The target is a cupin domain-containing protein from Pucciniomycotina fungi, annotated as an (S)-ureidoglycine aminohydrolase, and the sequence here may be just one domain of it. The binding site spans several strands and their neighbouring loops. The binder is a 119-residue nanobody. All structures and binding effects described here are computed, not measured.

Target sequence: MPGLELAKDAVHQHKLTTLTATAAIDDVFASDDAVKPISGGVFTVTAGDDLLKYTYHYDELKVILEGTIVLEDADSGNKLEATAGDIINIKKGTTVIFSSPDAGRAFYVGQRKLRDF

Starting nanobody: QVQLAETGGGLVQPGGARTLSCAASESISDFQTLGWYRQAPGKPRELVAEIKVGGRTNYGDSLKGRFTISRDNAANTVNLQMNNLAPEDTALYYCNAKLFRGGELVDYWGQGTQVTVSS

Predicted complex (target, then binder):
Amino acid sequence: MPGLELAKDAVHQHKLTTLTATAAIDDVFASDDAVKPISGGVFTVTAGDDLLKYTYHYDELKVILEGTIVLEDADSGNKLEATAGDIINIKKGTTVIFSSPDAGRAFYVGQRKLRDF
Amino acid sequence: QVQLAETGGGLVQPGGARTLSCAASESISDFQTLGWYRQAPGKPRELVAEIKVGGRTNYGDSLKGRFTISRDNAANTVNLQMNNLAPEDTALYYCNAKLFRGGELVDYWGQGTQVTVSS
């Protein structure tokens, strides 16, 4: 079905699910394409020791909205320190360790079905 | 499909030592948590040791000091060194690995290796 949907101030108002003590996530919208769906949502990282390590089985683009998110490629050791306005390309197969010196917030779109993260 | 295979079990005398090894079908660097659990007859499965992101370890109650978990990235194995073994350590020892799928922490288990401490 064609159409438009709006979730007002979703980057701050959408309820997130805690994955670890330092990381939370949830999708806001997803397409319903059977072959090439996309899902987009909000991701937050805070400072602390209980870090999220995640292996991507899909491609994802992420834009940092607030603060700082540190992304480390667990295999290569390459670290990216991303701040507001930075766009990150996470290629399928990458294992990322997420951290922050304080806090960070991002919007992402991944090529996957709703909540198949 | 993650597959885990334990080796190193067997019969051991009280006070003895043993190293268990777990080989993984995928890179052990990909997992949120790697660990060892055990189950003695008539008891629930319990945590023995685990390694979290950043290398921090966690041990079951009363096992710290006698048991040491480590990983060998070159061999792609997770190892459990057990010292000063006693009959109460007799159990089936399981390798465990955890990673996130669908927003949930998913467990993968090996088939287990039996450690028997003679009384």
């Amino acid at each position: 079905m064609p159409g438009l949907e709006l979730a007002k101030d979703a980057v701050h108002q959408h309820k997130l699910t805690t994955l670890t003590a330092t990381a939370a996530i949830d999708d806001v919208f997803a397409s319903d394409d059977a072959v090439k769906p996309i899902s987009g949502g909000v991701f937050t990282v805070t400072a602390g020791d209980d870090l999220l390590k995640y292996t991507y089985h899909y491609d994802e683009l992420k834009v940092i909205l607030e603060g700082t998110i540190v992304l480390e490629d667990a295999d290569s050791g390459n670290k990216l320190e991303a701040t507001a306005g930075d766009i990150i390309n996470i290629k399928k197969g990458t294992t990322v360790i997420f951290s922050s010196p304080d806090a960070g917030r991002a919007f992402y779109v991944g090529q996957r079905k709703l909540r198949d993260f | 499909q993650v597959q885990l295979a334990e080796t190193g079990g067997g019969l051991v005398q009280p006070g003895g030592a043993r190293t268990l090894s777990c080989a993984a079908s995928e890179s052990i660097s990909d997992f949120q948590t790697l660990g060892w659990y055990r189950q003695a007859p008539g008891k629930p499965r319990e945590l023995v040791a685990e390694i979290k992101v950043g290398g921090r370890t966690n041990y079951g109650d009363s096992l710290k000091g006698r048991f040491t978990i480590s990983r060998d990235n070159a061999a792609n194995t997770v190892n459990l060194q057990m010292n000063n073994l006693a009959p109460e350590d007799t159990a089936l020892y399981y390798c465990n690995a955890k990673l996130f799928r669908g927003g949930e922490l998913v467990d993968y288990w090996g088939q287990g290796t039996q450690v028997t401490v003679s009384s």

Residues are numbered sequentially along each chain, not by an antibody scheme. Every swap is in the nanobody, whose binding loops are CDR1, CDR2 and CDR3. Each mutant is built on and compared with the baseline, the best design so far.

What happens with S29L+G103N?

Prediction: The mutant badly underperforms in silico. In the baseline, S29 in CDR1 hydrogen-bonds to target D75 and, through its backbone, to target K53, while G103 in CDR3 bonds backbone to backbone with target F117. Leucine removes a hydroxyl and asparagine adds bulk, but with no reliable binding mode, the cause is unclear.

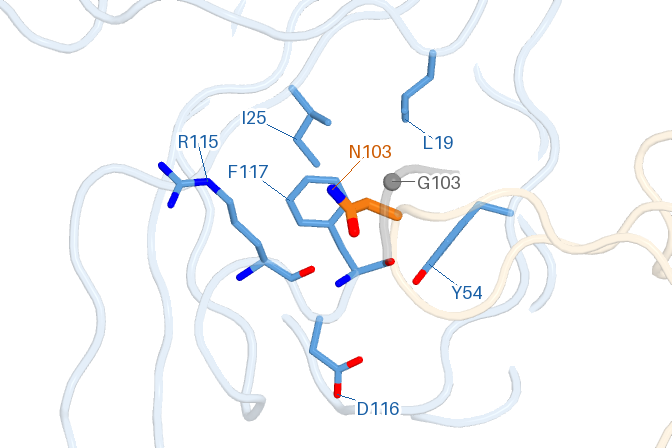
G103N overlaid on the baseline pose near target Y54, D116 and F117, with the old side chain gray, the new one orange and target residues blue. Only one of the repeated predictions is pictured each time, with dashes for its possible hydrogen bonds; the description keeps to bonds found in a majority of the models.

How does F31W+G103M fare?

Prediction: The pair is expected to destabilize the complex severely. F31 in CDR1 only grazes target K53, and G103 lies against target F117. Both replacements are larger and may crowd the interface, though the mutant's placement is too uncertain to show this.

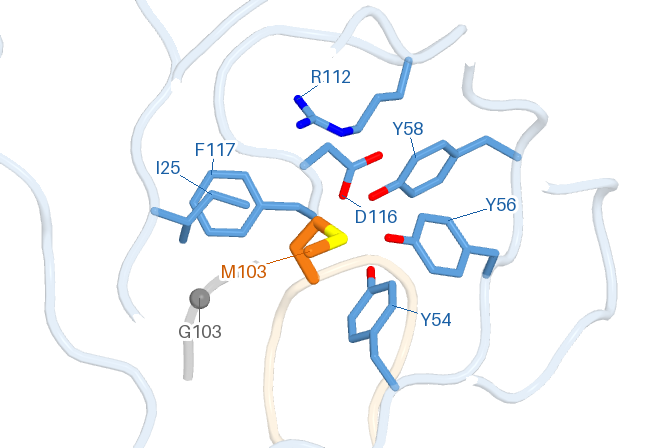
G103M overlaid on the baseline pose near target Y54, Y56 and F117.

What about V53I+G102N?

Prediction: It underperforms in silico by a wide margin. Nanobody V53 in CDR2 rests on target L51, K53 and I97, and G102 in CDR3 makes a backbone bond with target F117. Isoleucine keeps valine's hydrophobic character, so losing glycine's flexibility looks the more disruptive change, but no dependable pose emerges to confirm it.

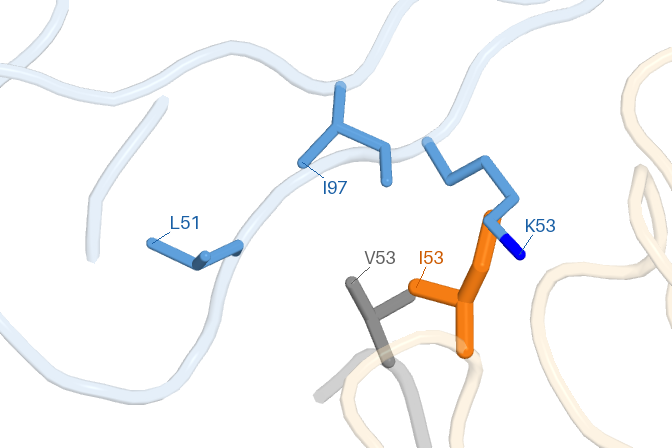
V53I overlaid on the baseline pose near target L51, K53 and I97.

What follows from Q32R+G102D?

Prediction: Strong destabilization of the complex is predicted, without a settled pose. Q32 in CDR1 hydrogen-bonds to the backbone of target L51 and K53. Arginine is longer and, unlike glutamine, has a side chain that only donates hydrogen bonds. Aspartate also puts charge where G102 met target F117.

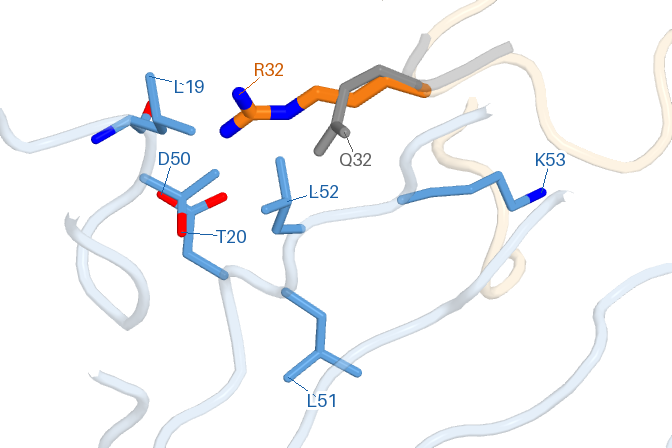
Q32R overlaid on the baseline pose near target L51, L52 and K53.

How does S29D+R101P compare?

Prediction: It falls far below the baseline in silico and cannot be placed reliably. Aspartate would bring a negative charge beside target D75, serine's former partner. Proline restricts the CDR3 backbone and removes the arginine that lay against and hydrogen-bonded to target H57. Either could contribute.

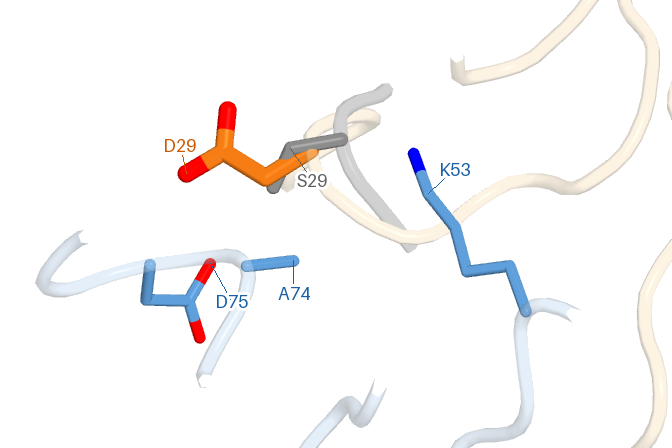
S29D overlaid on the baseline pose near target K53, A74 and D75.

What does S29T+G102V do?

Prediction: These swaps are predicted to destabilize the complex greatly. Threonine retains a hydroxyl that could serve target D75, whereas branched valine limits the backbone shapes open to position 102, next to target F117. That casts suspicion on valine, although the binding mode is unresolved.

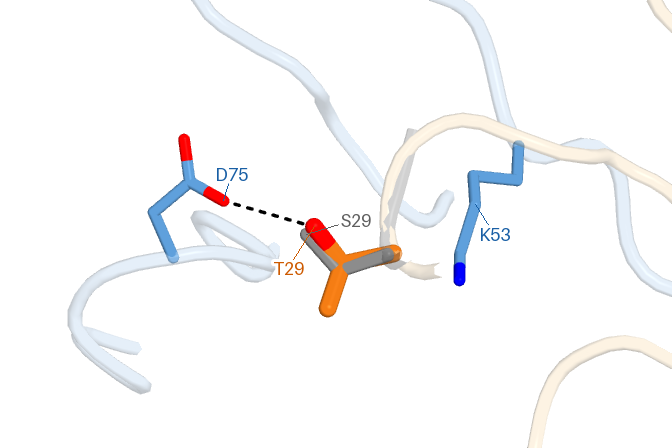
S29T with target K53 and D75.

And T33I+G102N?

Prediction: The mutant underperforms in silico, though less drastically than those before it. T33 in CDR1 has no consistent target contact to lose, while G102 has its backbone bond to target F117. The pose is again uncertain, and the recurring loss of that glycine is a plausible reason.

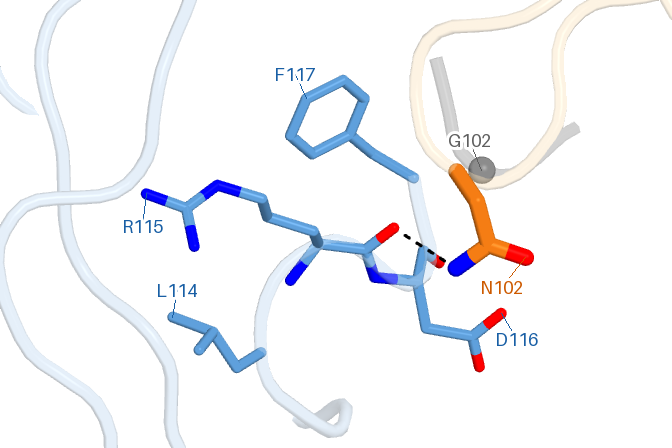
G102N with target R115, D116 and F117.

Where does F100H+G102S land?

Prediction: Far behind the baseline, with the complex predicted to be destabilized and no trustworthy pose. F100 in CDR3 sits on a largely hydrophobic patch formed by target L19, T20 and L52, which probably suits polar histidine less well. Serine replaces G102 at the same time, so the effects cannot be separated.

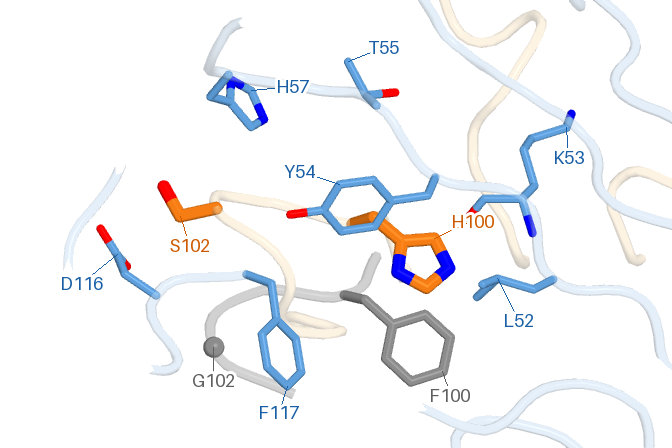
F100H+G102S overlaid on the baseline pose near target L52, Y54 and F117.

What is the effect of V53W+G102N?

Prediction: It underperforms heavily in silico. Tryptophan may be too large for valine's spot on target L51, K53 and I97. However, G102N has accompanied a loss with each of its partners, and no convincing pose shows what tryptophan itself does.

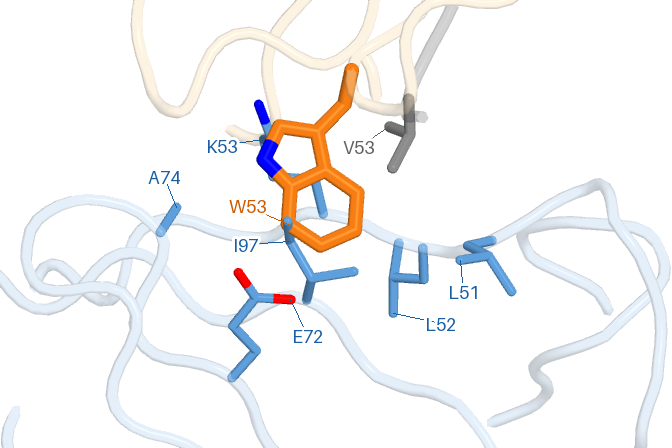
V53W overlaid on the baseline pose near target L51, K53 and I97.

What happens with S29K+V53S?

Prediction: The complex is predicted to be much less stable. Lysine might pair with target D75 but would also approach the positive target K53. Serine gives up much of valine's hydrophobic surface against target L51 and I97. With the pose in doubt, both explanations remain guesses.

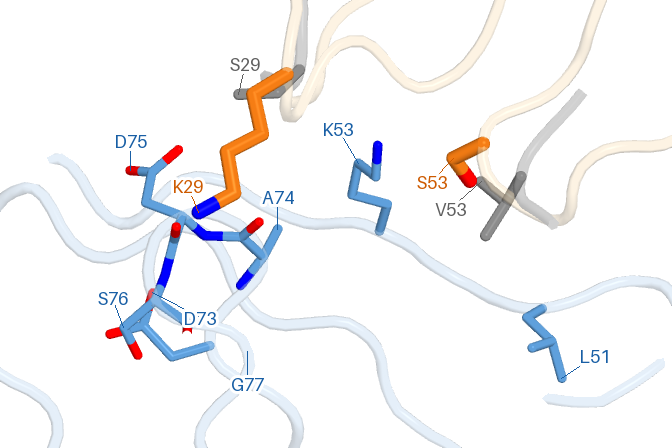
S29K+V53S overlaid on the baseline pose near target L51, K53 and D75.

How does S29E+F100I fare?

Prediction: It plainly underperforms in silico, and its placement is unreliable. Glutamate could repel target D75, to which serine was hydrogen-bonded. Isoleucine trades the aromatic ring on target L19, T20 and L52 for a smaller hydrophobic group.

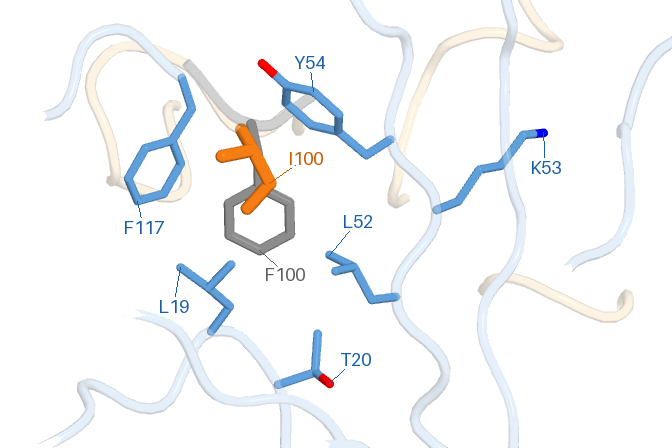
F100I with target L19, T20, L52 and Y54.

What about Q32F+G55E?

Prediction: A large loss of stability is predicted, with no clear binding mode. A phenylalanine side chain cannot make glutamine's hydrogen bonds to the backbone of target L51 and K53. Nanobody G55 in CDR2 has no lasting target contact, so Q32F is the likelier culprit.

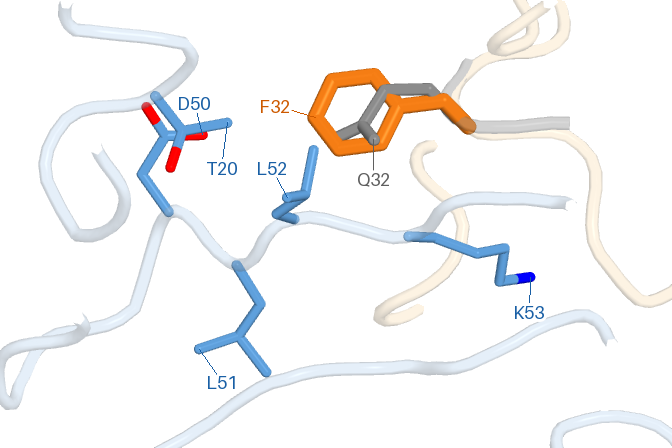
Q32F overlaid on the baseline pose near target L51, L52 and K53.

How does F100I+R101G compare?

Prediction: It roughly matches the baseline in silico and is not carried forward. I100 keeps target L19 and L52, loses T20 and reaches Y54 and F117. G101 gives up arginine's hold on target H57 and merely brushes F117. Neither the ring nor the arginine seems essential, which suggests that glutamate was the main problem in S29E+F100I.

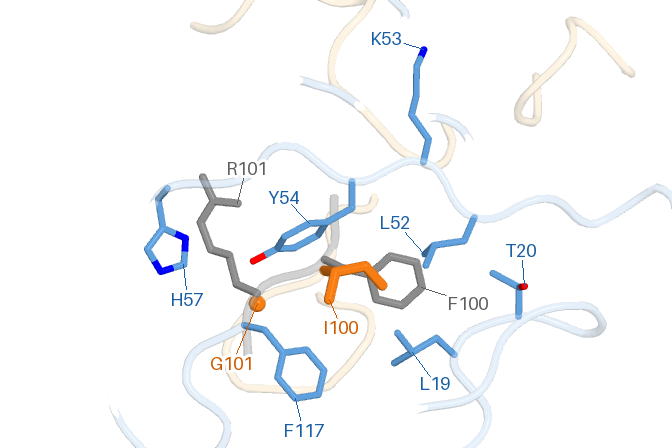
F100I+R101G with target L19, L52, Y54, H57 and F117.

What does D30N+G55D do?

Prediction: The pair is predicted to stabilize the complex and becomes the baseline. D30 in CDR1 hydrogen-bonded to target T95 but sat close to the likewise negative target D75. Neutral N30 keeps the T95 bond, and now leans on target T55 and bonds to it through the backbone. Nanobody D55, like the glycine before it, makes no regular contact. Relief of repulsion is a likely explanation, though neither swap is tested alone.

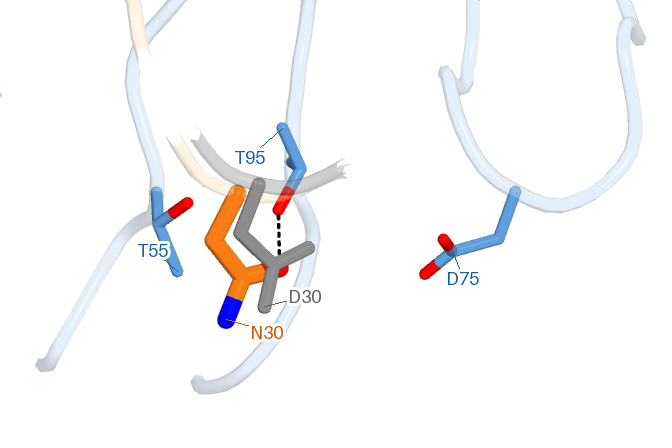
D30N with target T55, D75 and T95.

Where does S29F+Q32N land?

Prediction: It underperforms the new baseline sharply in silico, and no firm pose is found. Phenylalanine puts a bulky ring where serine met target D75. Asparagine keeps glutamine's amide but is one carbon shorter, perhaps too short to reach the backbone of target L51 and K53.

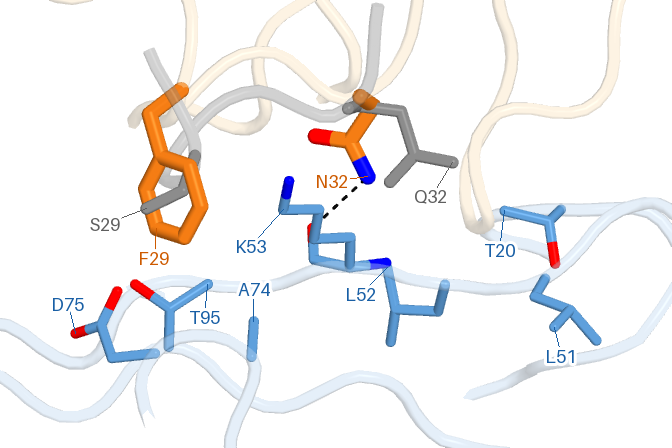
S29F+Q32N overlaid on the baseline pose near target L51, K53 and D75.

What follows from I28V+S29I?

Prediction: This mutant outperforms the baseline in silico and replaces it. Position 28 in CDR1 has no persistent target contact before or after. I29 preserves the backbone bond to target K53 and rests against target D75 instead of hydrogen-bonding to it. Serine's hydroxyl thus appears dispensable. The contacts do not explain why this pair gains when S29L+G103N loses, since both the partner swap and the baseline differ.

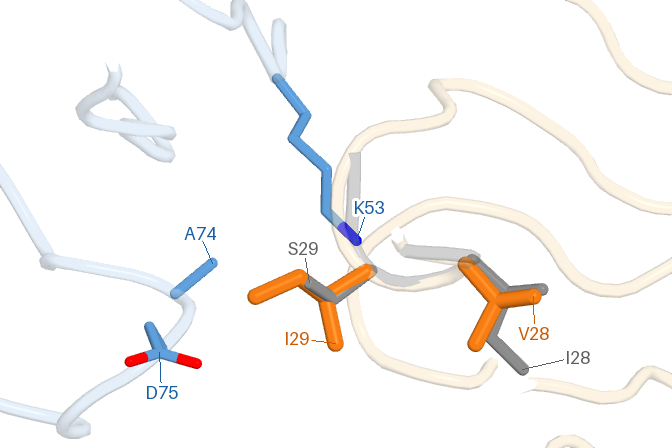
I28V+S29I with target K53, A74 and D75.

What is the effect of L99I+G103A?

Prediction: These CDR3 swaps are predicted to stabilize the complex and are kept. L99 had no stable target contact, and I99 just skims target T55. In this baseline G103 only lightly touches target L19 and F117, whereas A103 packs against F117. A methyl group may fill space that is too tight for asparagine or methionine, though L99I could share the credit.

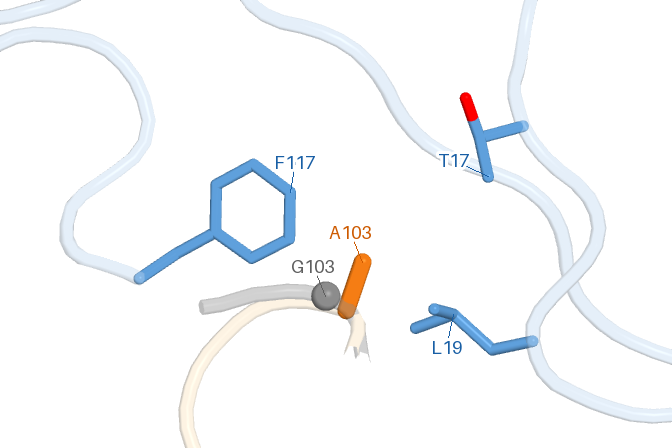
G103A with target T17, L19 and F117.

This last mutant is the best design overall, carrying I28V+S29I+D30N+G55D+L99I+G103A. It far outperforms the starting nanobody in silico, and its interface is modelled with confidence.

Final nanobody: QVQLAETGGGLVQPGGARTLSCAASESVINFQTLGWYRQAPGKPRELVAEIKVGDRTNYGDSLKGRFTISRDNAANTVNLQMNNLAPEDTALYYCNAKIFRGAELVDYWGQGTQVTVSS

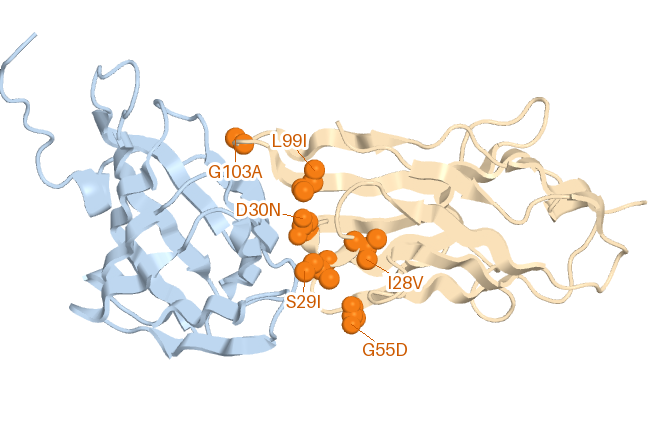
The final complex, with the target pale blue, the nanobody pale orange and side chains that differ from the start as orange spheres.

For this target, the predictions favor a CDR1 that hydrogen-bonds along the strand holding target L51 and K53. The backbones of nanobody I29 and F31 bond to K53, and glutamine at 32 reaches the target backbone. Near target D75, they favor uncharged side chains: isoleucine at 29 for packing, and asparagine at 30, which bonds to target T95.

In CDR2, the favored design keeps a compact valine at 53 on target L51, K53 and I97, while nanobody R56 contacts target D49 and bonds to its backbone. In CDR3, position 100 suits a hydrophobic side chain, phenylalanine or possibly isoleucine, on target L19, L52 and Y54. Target F117 is best met by glycine at 102, for the backbone bond, and alanine at 103, for packing.

The predictions argue against negative charge near target D75, replacing nanobody Q32 or G102, and anything much larger than alanine at 103. Because every mutant combines two swaps, these cautions rest on recurring patterns rather than isolated effects.